# Mutating an antibody Fv against MazF

The target is the transcriptional modulator of MazE/toxin MazF from Hyphomicrobiales: MKRGDVVIVALPGDYGKARPAVVLQNDRLAGKLDSSVIALLTTFDEGARVLRVAVEPTKENGLAKTSRVMVDKLYSLPRHRMREAIGHLDTETMLNVDRALMMLLALDPLRVNDRSSPSEGDTP

The starting Fv, with heavy (HC) and light (LC) chains each numbered sequentially: VH: QVQLVQSGAEVKKPGASVKVSCKASGYTFTYHDMHWVRQAPGQGLEWMGYIDIDIDETKYAQNFQDRVTMTRDTSISTAYMELSRLRSDDTAVYYCARLPDDGFGVAFGYWGQGTTVTVSS VL: DIVMSQSPSSLSASVGDRVTITCKSSQSLYDNDISKNWLAWYQQKPGKSPKLLIYWASTRASGVPDRFSGSGSGTDFTLTISSLQPEDFATYYCQQSDDGITFGQGTKLEIK

Predicted complex (target, then binder):
Amino acid sequence: MKRGDVVIVALPGDYGKARPAVVLQNDRLAGKLDSSVIALLTTFDEGARVLRVAVEPTKENGLAKTSRVMVDKLYSLPRHRMREAIGHLDTETMLNVDRALMMLLALDPLRVNDRSSPSEGDTP
Amino acid sequence: QVQLVQSGAEVKKPGASVKVSCKASGYTFTYHDMHWVRQAPGQGLEWMGYIDIDIDETKYAQNFQDRVTMTRDTSISTAYMELSRLRSDDTAVYYCARLPDDGFGVAFGYWGQGTTVTVSS
Amino acid sequence: DIVMSQSPSSLSASVGDRVTITCKSSQSLYDNDISKNWLAWYQQKPGKSPKLLIYWASTRASGVPDRFSGSGSGTDFTLTISSLQPEDFATYYCQQSDDGITFGQGTKLEIK
């Protein structure tokens, strides 16, 4: 199971109903955690569009209809609630997912990688 | 192999309670929900609810919401269903049931042998 | 609650016959996100626990003979036994799991 895989999951409290999701967990954490972070997929065109990443069906991704990655519907699921991948999202789609996640979570690589404020050491 | 073994038959008076056990074997107990379904004599099947064994959360059918309690003991791989304030129309065979190994069809691939509960005045 | 209606309530048939049983739901059971219907079929013999035959309307459960097949989508579903065997004498139930879980009233299949 790798980041970008399209997998079938069962959320707690949903009678065991199956639904598609995208694996978001960093591959470097494979085997180190007993859970994985995923984002749900939906075919419905509702909710905040900026937090929906459109995905057209292909043989490679295993989807039957136009779907949307819901980057605001994140879950951490144990392995036993996940089944083997049915497909995989392409690189361009995963870059769009990455951009949506960075906006949702207020992630800025420059701010996070800066050990001190840039203005602290560089006053003119 | 998956087995679900239930407790023996019960005879109760109206107003009493009954607690049916379902001992699971052949799989990791916490990996699968346990559902409960009953069948009155000569009647069809009626879903009562389920318990998520992993997180100890329940959902009950509306008809049973105020009278049923589902619990589990993970140390002995056993699920329980307790029905209170029994009436004569609660006379039925009570089954525990589990989804198939793929886990996602929301259909019952494994069933206990059934526990007959007779409520008579 | 989603109401499940089976037809017929009972039928008689001979070994080797093709048998069809229908099930109608009060609302669509089709799930667009997974492209499946939340519909299952069971066989139950007297004094026995139910046995799962079909789930997702058309997926045969493990160990179920090929003569059992399910079809349909939305609100109308059919269980077909292509060549009836003596051991197929039973009551058959459909079940929905789209919103809660409810069963049809059953169809009793008797040998002629």

All structures and outcomes here are computed predictions rather than experimental measurements.

## Trial 1: HC G103S

The predicted effect of HC G103S on binding is detrimental. In CDR-H3, Gly103 only grazes target Gly16 and Arg83, yet with serine the antibody cannot be placed reliably. Glycine may suit a tight space or permit a backbone turn that other residues resist. The starting design remains the current lead.

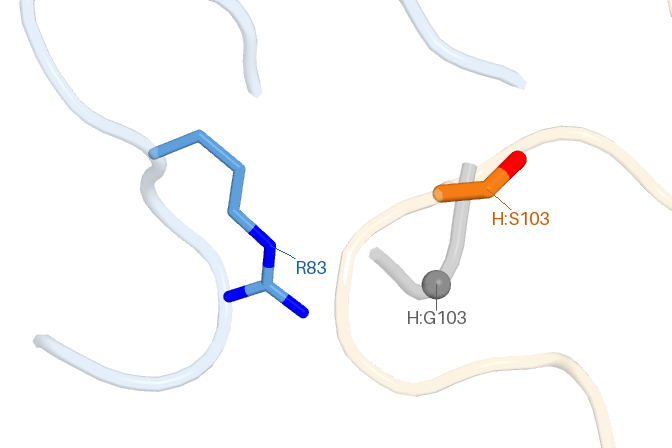
HC G103S is overlaid on the earlier design's pose, with the old residue gray, the new side chain orange and target Arg83 blue. Only one of the repeated predictions is pictured each time, with dashes for its possible hydrogen bonds; the text counts only contacts that most of the models share.

## Trial 2: LC D33Y

LC D33Y is expected to weaken binding. Asp33 in CDR-L1 hydrogen-bonds to target Thr42 and Thr43, including the Thr43 backbone, whereas the tyrosine variant has no trustworthy binding geometry. A bulky ring probably cannot replace a compact carboxylate among these closely spaced partners. Asp33 stays.

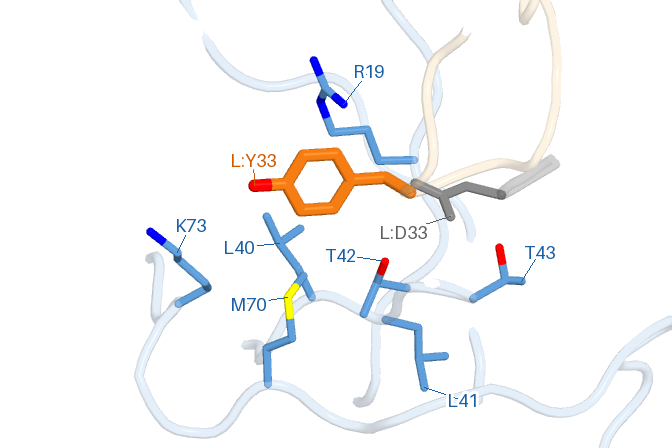
LC D33Y is shown with target residues including Leu41, Thr42 and Thr43.

## Trial 3: HC G103L

As modelled, HC G103L renders the binder less sticky toward the target. The glancing contacts of CDR-H3 Gly103 with target Gly16 and Arg83 again give way to an uncertain complex. Since both small polar serine and larger hydrophobic leucine fare worse, the lack of a side chain seems to matter. Glycine is retained.

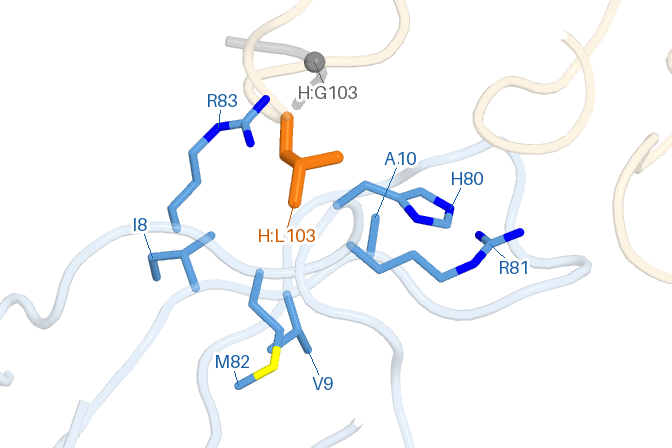
HC G103L appears with target residues including Ile8, Val9, Ala10 and Arg83.

## Trial 4: LC W38Y

LC W38Y seems to help predicted binding. Trp38 in CDR-L1 rests against target Lys17 and Ala18. Tyrosine keeps the Lys17 contact and hydrogen-bonds to the Ala18 backbone.

Elsewhere, LC Ile34 and LC Trp56 now meet target Ala18, and HC Tyr50 settles against target Gly13. The smaller, hydroxyl-bearing ring may let this target loop sit more snugly. This variant becomes the current lead.

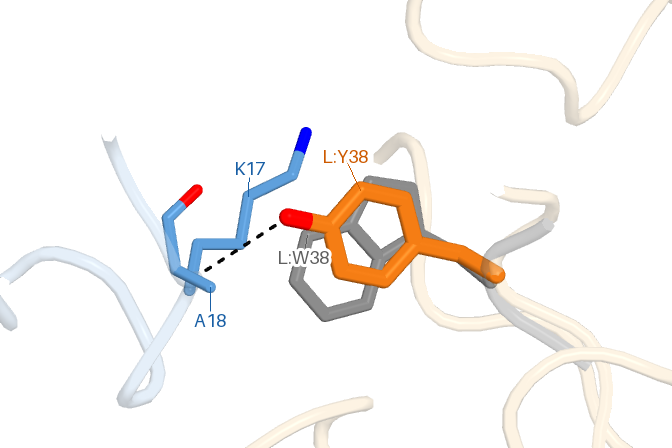
LC W38Y is shown beside target Lys17 and Ala18.

## Trial 5: HC D102Q + LC I34V

The HC D102Q + LC I34V variant is predicted to lose considerable affinity. In the current lead, the backbone of CDR-H3 Asp102 hydrogen-bonds to target Arg83, and CDR-L1 Ile34 leans on target Ala18. The variant yields no dependable arrangement.

Removing a negative charge near arginine or shortening a hydrophobic side chain could each be costly, but this trial cannot separate them. Neither mutation is kept.

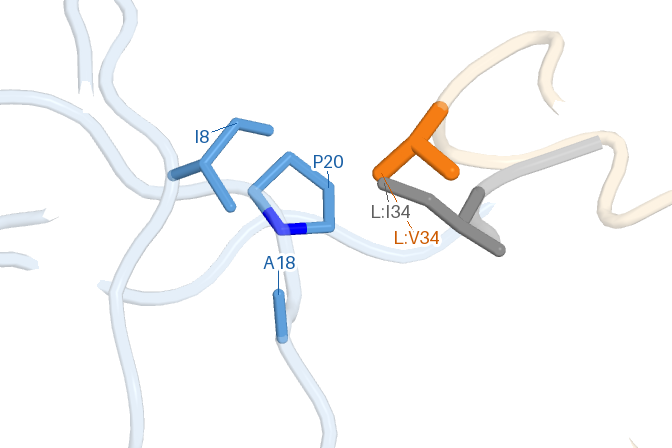
LC I34V is shown with target Ile8, Ala18 and Pro20.

## Trial 6: HC T30W + HC Y50Q

Carrying HC T30W + HC Y50Q, the antibody is predicted to be a much weaker binder than the current lead. CDR-H1 Thr30 merely brushes target His80, but CDR-H2 Tyr50 hydrogen-bonds to the backbone of target Gly13, Asp14 and Tyr15 and lies against Gly13 and Tyr15.

The variant's placement is unresolved. Losing the tyrosine ring is a plausible cause, although the bulky tryptophan could also interfere. Both mutations are dropped.

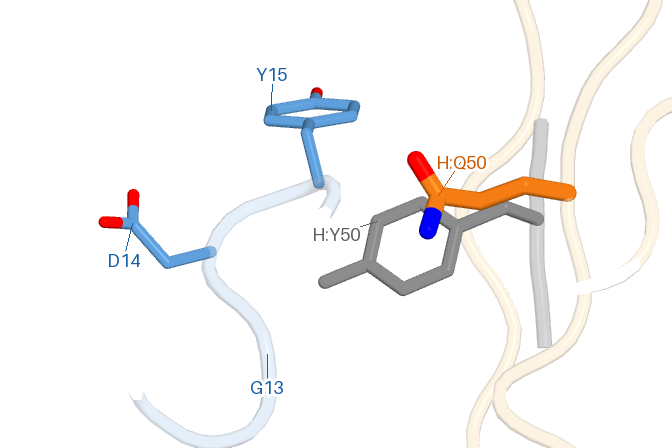
HC Y50Q appears beside target Gly13, Asp14 and Tyr15.

## Trial 7: HC D101R + HC V106S

The computed effect of HC D101R + HC V106S, both in CDR-H3, is unfavorable for binding. Asp101 skims target Arg83, while arginine finds no lasting partner. Val106 nestles against target Tyr15, Gly16 and Lys17, and serine trades that packing for a hydrogen bond to the Tyr15 backbone.

HC Gly105 gains a backbone hydrogen bond with target Gly16, but LC Tyr30 loses its bond to target Lys65, and LC Trp56 leaves target Ala18. Lost packing or repulsion between arginines could explain the result. The current lead stands.

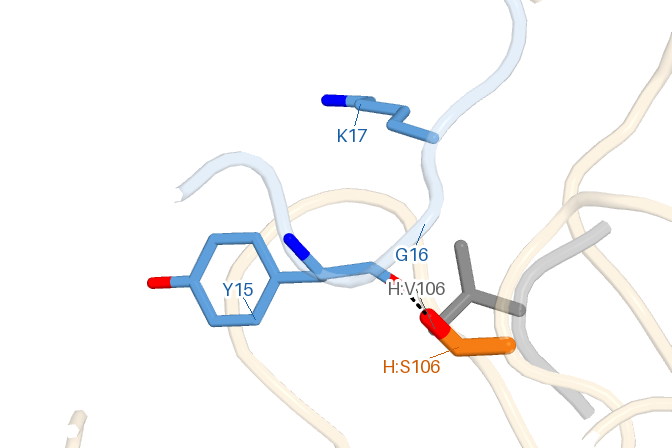
HC V106S is shown with target Tyr15, Gly16 and Lys17.

## Trial 8: HC I55E + LC Y38W

HC I55E + LC Y38W is expected to weaken binding sharply. CDR-H2 Ile55 has only marginal contact with target Pro12, while LC Tyr38 touches target Lys17 and bonds to the Ala18 backbone. No reliable complex emerges for the variant.

Undoing the gain of trial 4 probably contributes, and placing glutamate in an already acidic loop may add to the cost. The pair is discarded.

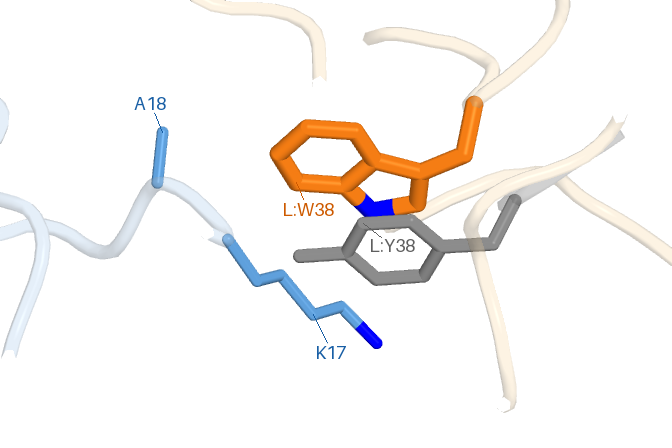
LC Y38W appears with target Lys17 and Ala18.

## Trial 9: LC S35D + LC S97G

In the prediction, LC S35D + LC S97G makes the binder stickier toward the target. CDR-L1 Ser35 scarcely reaches target Ala64 and Lys65, whereas aspartate packs against Ala64. CDR-L3 position 97 only grazes target Lys17 before and after, and HC Val106 loses its packing against target Gly16.

Aspartate may complement the nearby target Lys65, though no salt bridge appears, and glycine may relax its loop. Neither can take sole credit, and both enter the current lead.

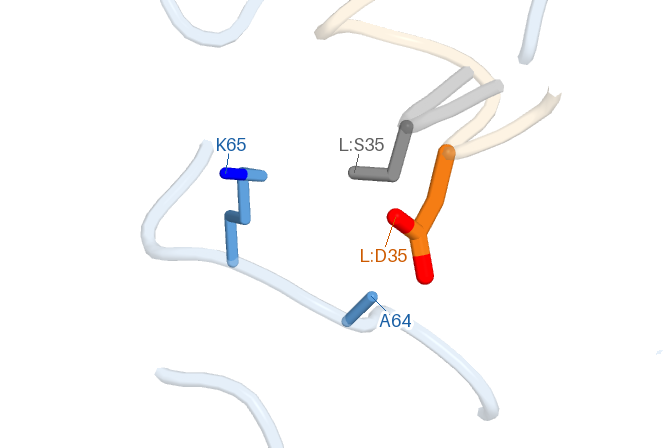
LC S35D is shown beside target Ala64 and Lys65.

## Trial 10: HC L99Y

HC L99Y looks binding-neutral in the prediction. CDR-H3 Leu99 lightly touches target Tyr15 and Gly16, while tyrosine presses against Tyr15 and hydrogen-bonds to its backbone. However, the HC Tyr31 backbone loses a hydrogen bond to target His80, which may offset the local gain. The current lead keeps leucine.

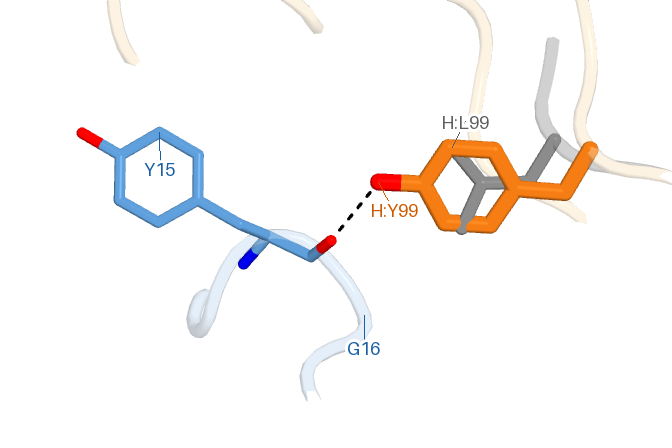
HC L99Y is shown with target Tyr15 and Gly16.

## Trial 11: HC T58A + LC N32S

The HC T58A + LC N32S variant is predicted to gain affinity. CDR-H2 position 58 makes no persistent target contact with either residue. CDR-L1 Asn32 hydrogen-bonds to target Thr43 and Lys65 and rests against Lys65, while serine keeps only the Thr43 bond.

The backbones of LC Gly97 and LC Asp98 gain hydrogen bonds to target Tyr15, although HC Lys59 stops packing there and HC Tyr31 loses its bond to target His80. A subtle reseating may be responsible, but the contacts do not reveal which mutation helps. Both join the current lead.

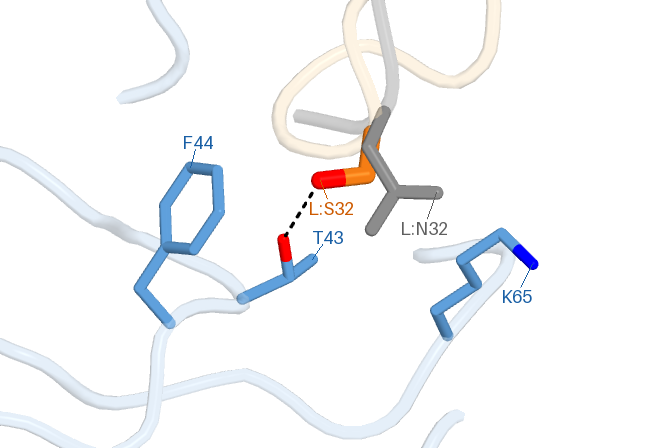
LC N32S appears with target Thr43, Phe44 and Lys65.

## Trial 12: LC S32L

With LC S32L, the antibody is modelled as a weaker binder than the current lead. In CDR-L1, serine's hydrogen bond to target Thr43 is replaced by leucine packing against target Phe44 and Lys65. That polar link, which asparagine also makes, appears to be worth more than the added hydrophobic contact. Serine stays.

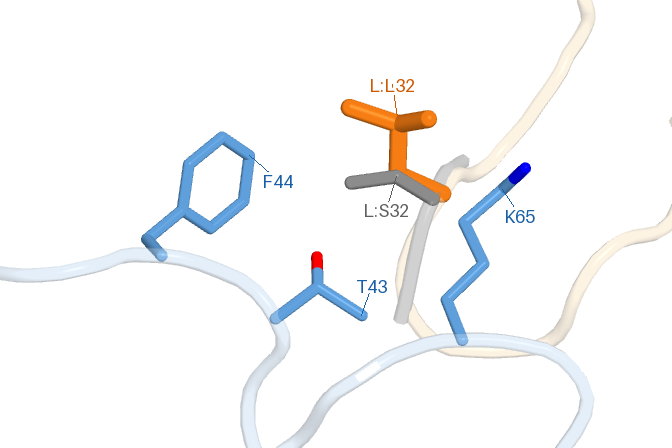
LC S32L is shown beside target Thr43, Phe44 and Lys65.

## Trial 13: HC L99V

The predicted effect of HC L99V on binding is neutral. In the current lead, CDR-H3 Leu99 sits against target Gly16, whereas the shorter valine has no consistent contact.

HC Trp47, Phe104 and Gly105 gain contacts with target Tyr15, Met82 and Gly16, respectively. Meanwhile, HC Asp102 and LC Gly97 lose backbone hydrogen bonds, and HC Val106 stops packing against target Lys17. These shifts seem to cancel, and leucine is retained.

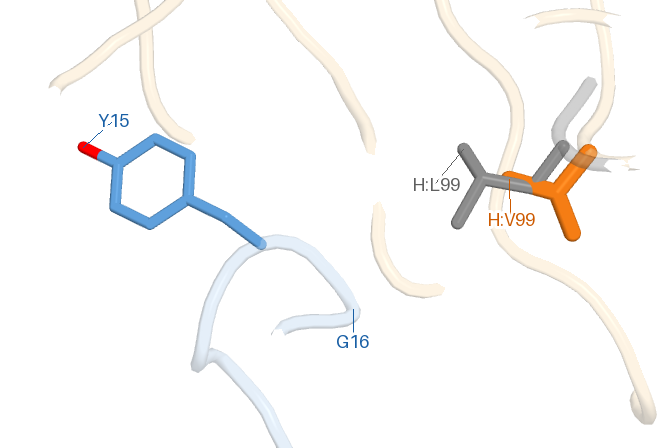
HC L99V appears with target Tyr15 and Gly16.

## Trial 14: HC V106S + LC S32D

HC V106S + LC S32D is expected to weaken binding. In CDR-H3, valine's packing against target Tyr15 and Lys17 fades to faint contact. In CDR-L1, Asp32 forms a salt bridge with target Lys65 and touches Thr43, but lacks serine's hydrogen bond.

LC Asp33, Trp56 and Gly97 also lose contacts with target Phe44, Ala18 and Tyr15, respectively. Both trials containing HC V106S fare worse, which casts suspicion on it without isolating it. The current lead is unchanged.

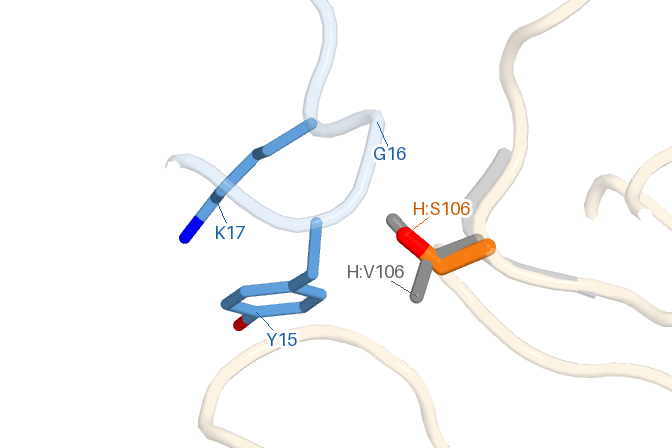
HC V106S is shown beside target Tyr15, Gly16 and Lys17.

## The resulting design

The best design comes from trial 11 and carries HC T58A + LC N32S + LC S35D + LC W38Y + LC S97G. It is predicted to bind far better than the starting Fv, with a confidently modelled interface.

Its sequence is: VH: QVQLVQSGAEVKKPGASVKVSCKASGYTFTYHDMHWVRQAPGQGLEWMGYIDIDIDEAKYAQNFQDRVTMTRDTSISTAYMELSRLRSDDTAVYYCARLPDDGFGVAFGYWGQGTTVTVSS VL: DIVMSQSPSSLSASVGDRVTITCKSSQSLYDSDIDKNYLAWYQQKPGKSPKLLIYWASTRASGVPDRFSGSGSGTDFTLTISSLQPEDFATYYCQQGDDGITFGQGTKLEIK

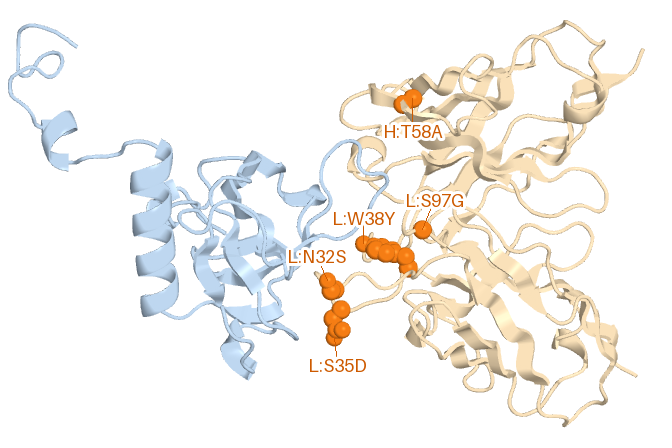
The whole final complex shows the target in pale blue and the binder in pale orange, with side chains that differ from the start as orange spheres.

## What this target wants from a binder

The predictions favor packing and backbone hydrogen bonds along the target loop from Gly13 to Ala18. Tyrosines at HC 50 and LC 38 supply both, with the clearest evidence at LC 38, where tyrosine outperforms tryptophan. Hydrophobic HC Val106 and LC Ile34 also look worth keeping, although they are changed only in pairs.

Near target Thr42 and Thr43, the predictions favor compact hydrogen-bonding residues, namely aspartate at LC 33 and serine at LC 32. LC Asp35 and LC Gly97 are favored as a pair. Several untested residues also carry the modelled interface: HC Asp52 and Asp54 form salt bridges with target Arg81, LC Asp98 pairs with target Lys17, and HC Phe104 covers target Ile8 to Ala10.

HC 103 appears to need glycine, while HC 99 accepts leucine, tyrosine or valine about equally. The predictions argue against bulky replacements at LC 32 or 33, and against assuming that one new contact is a gain when others are lost.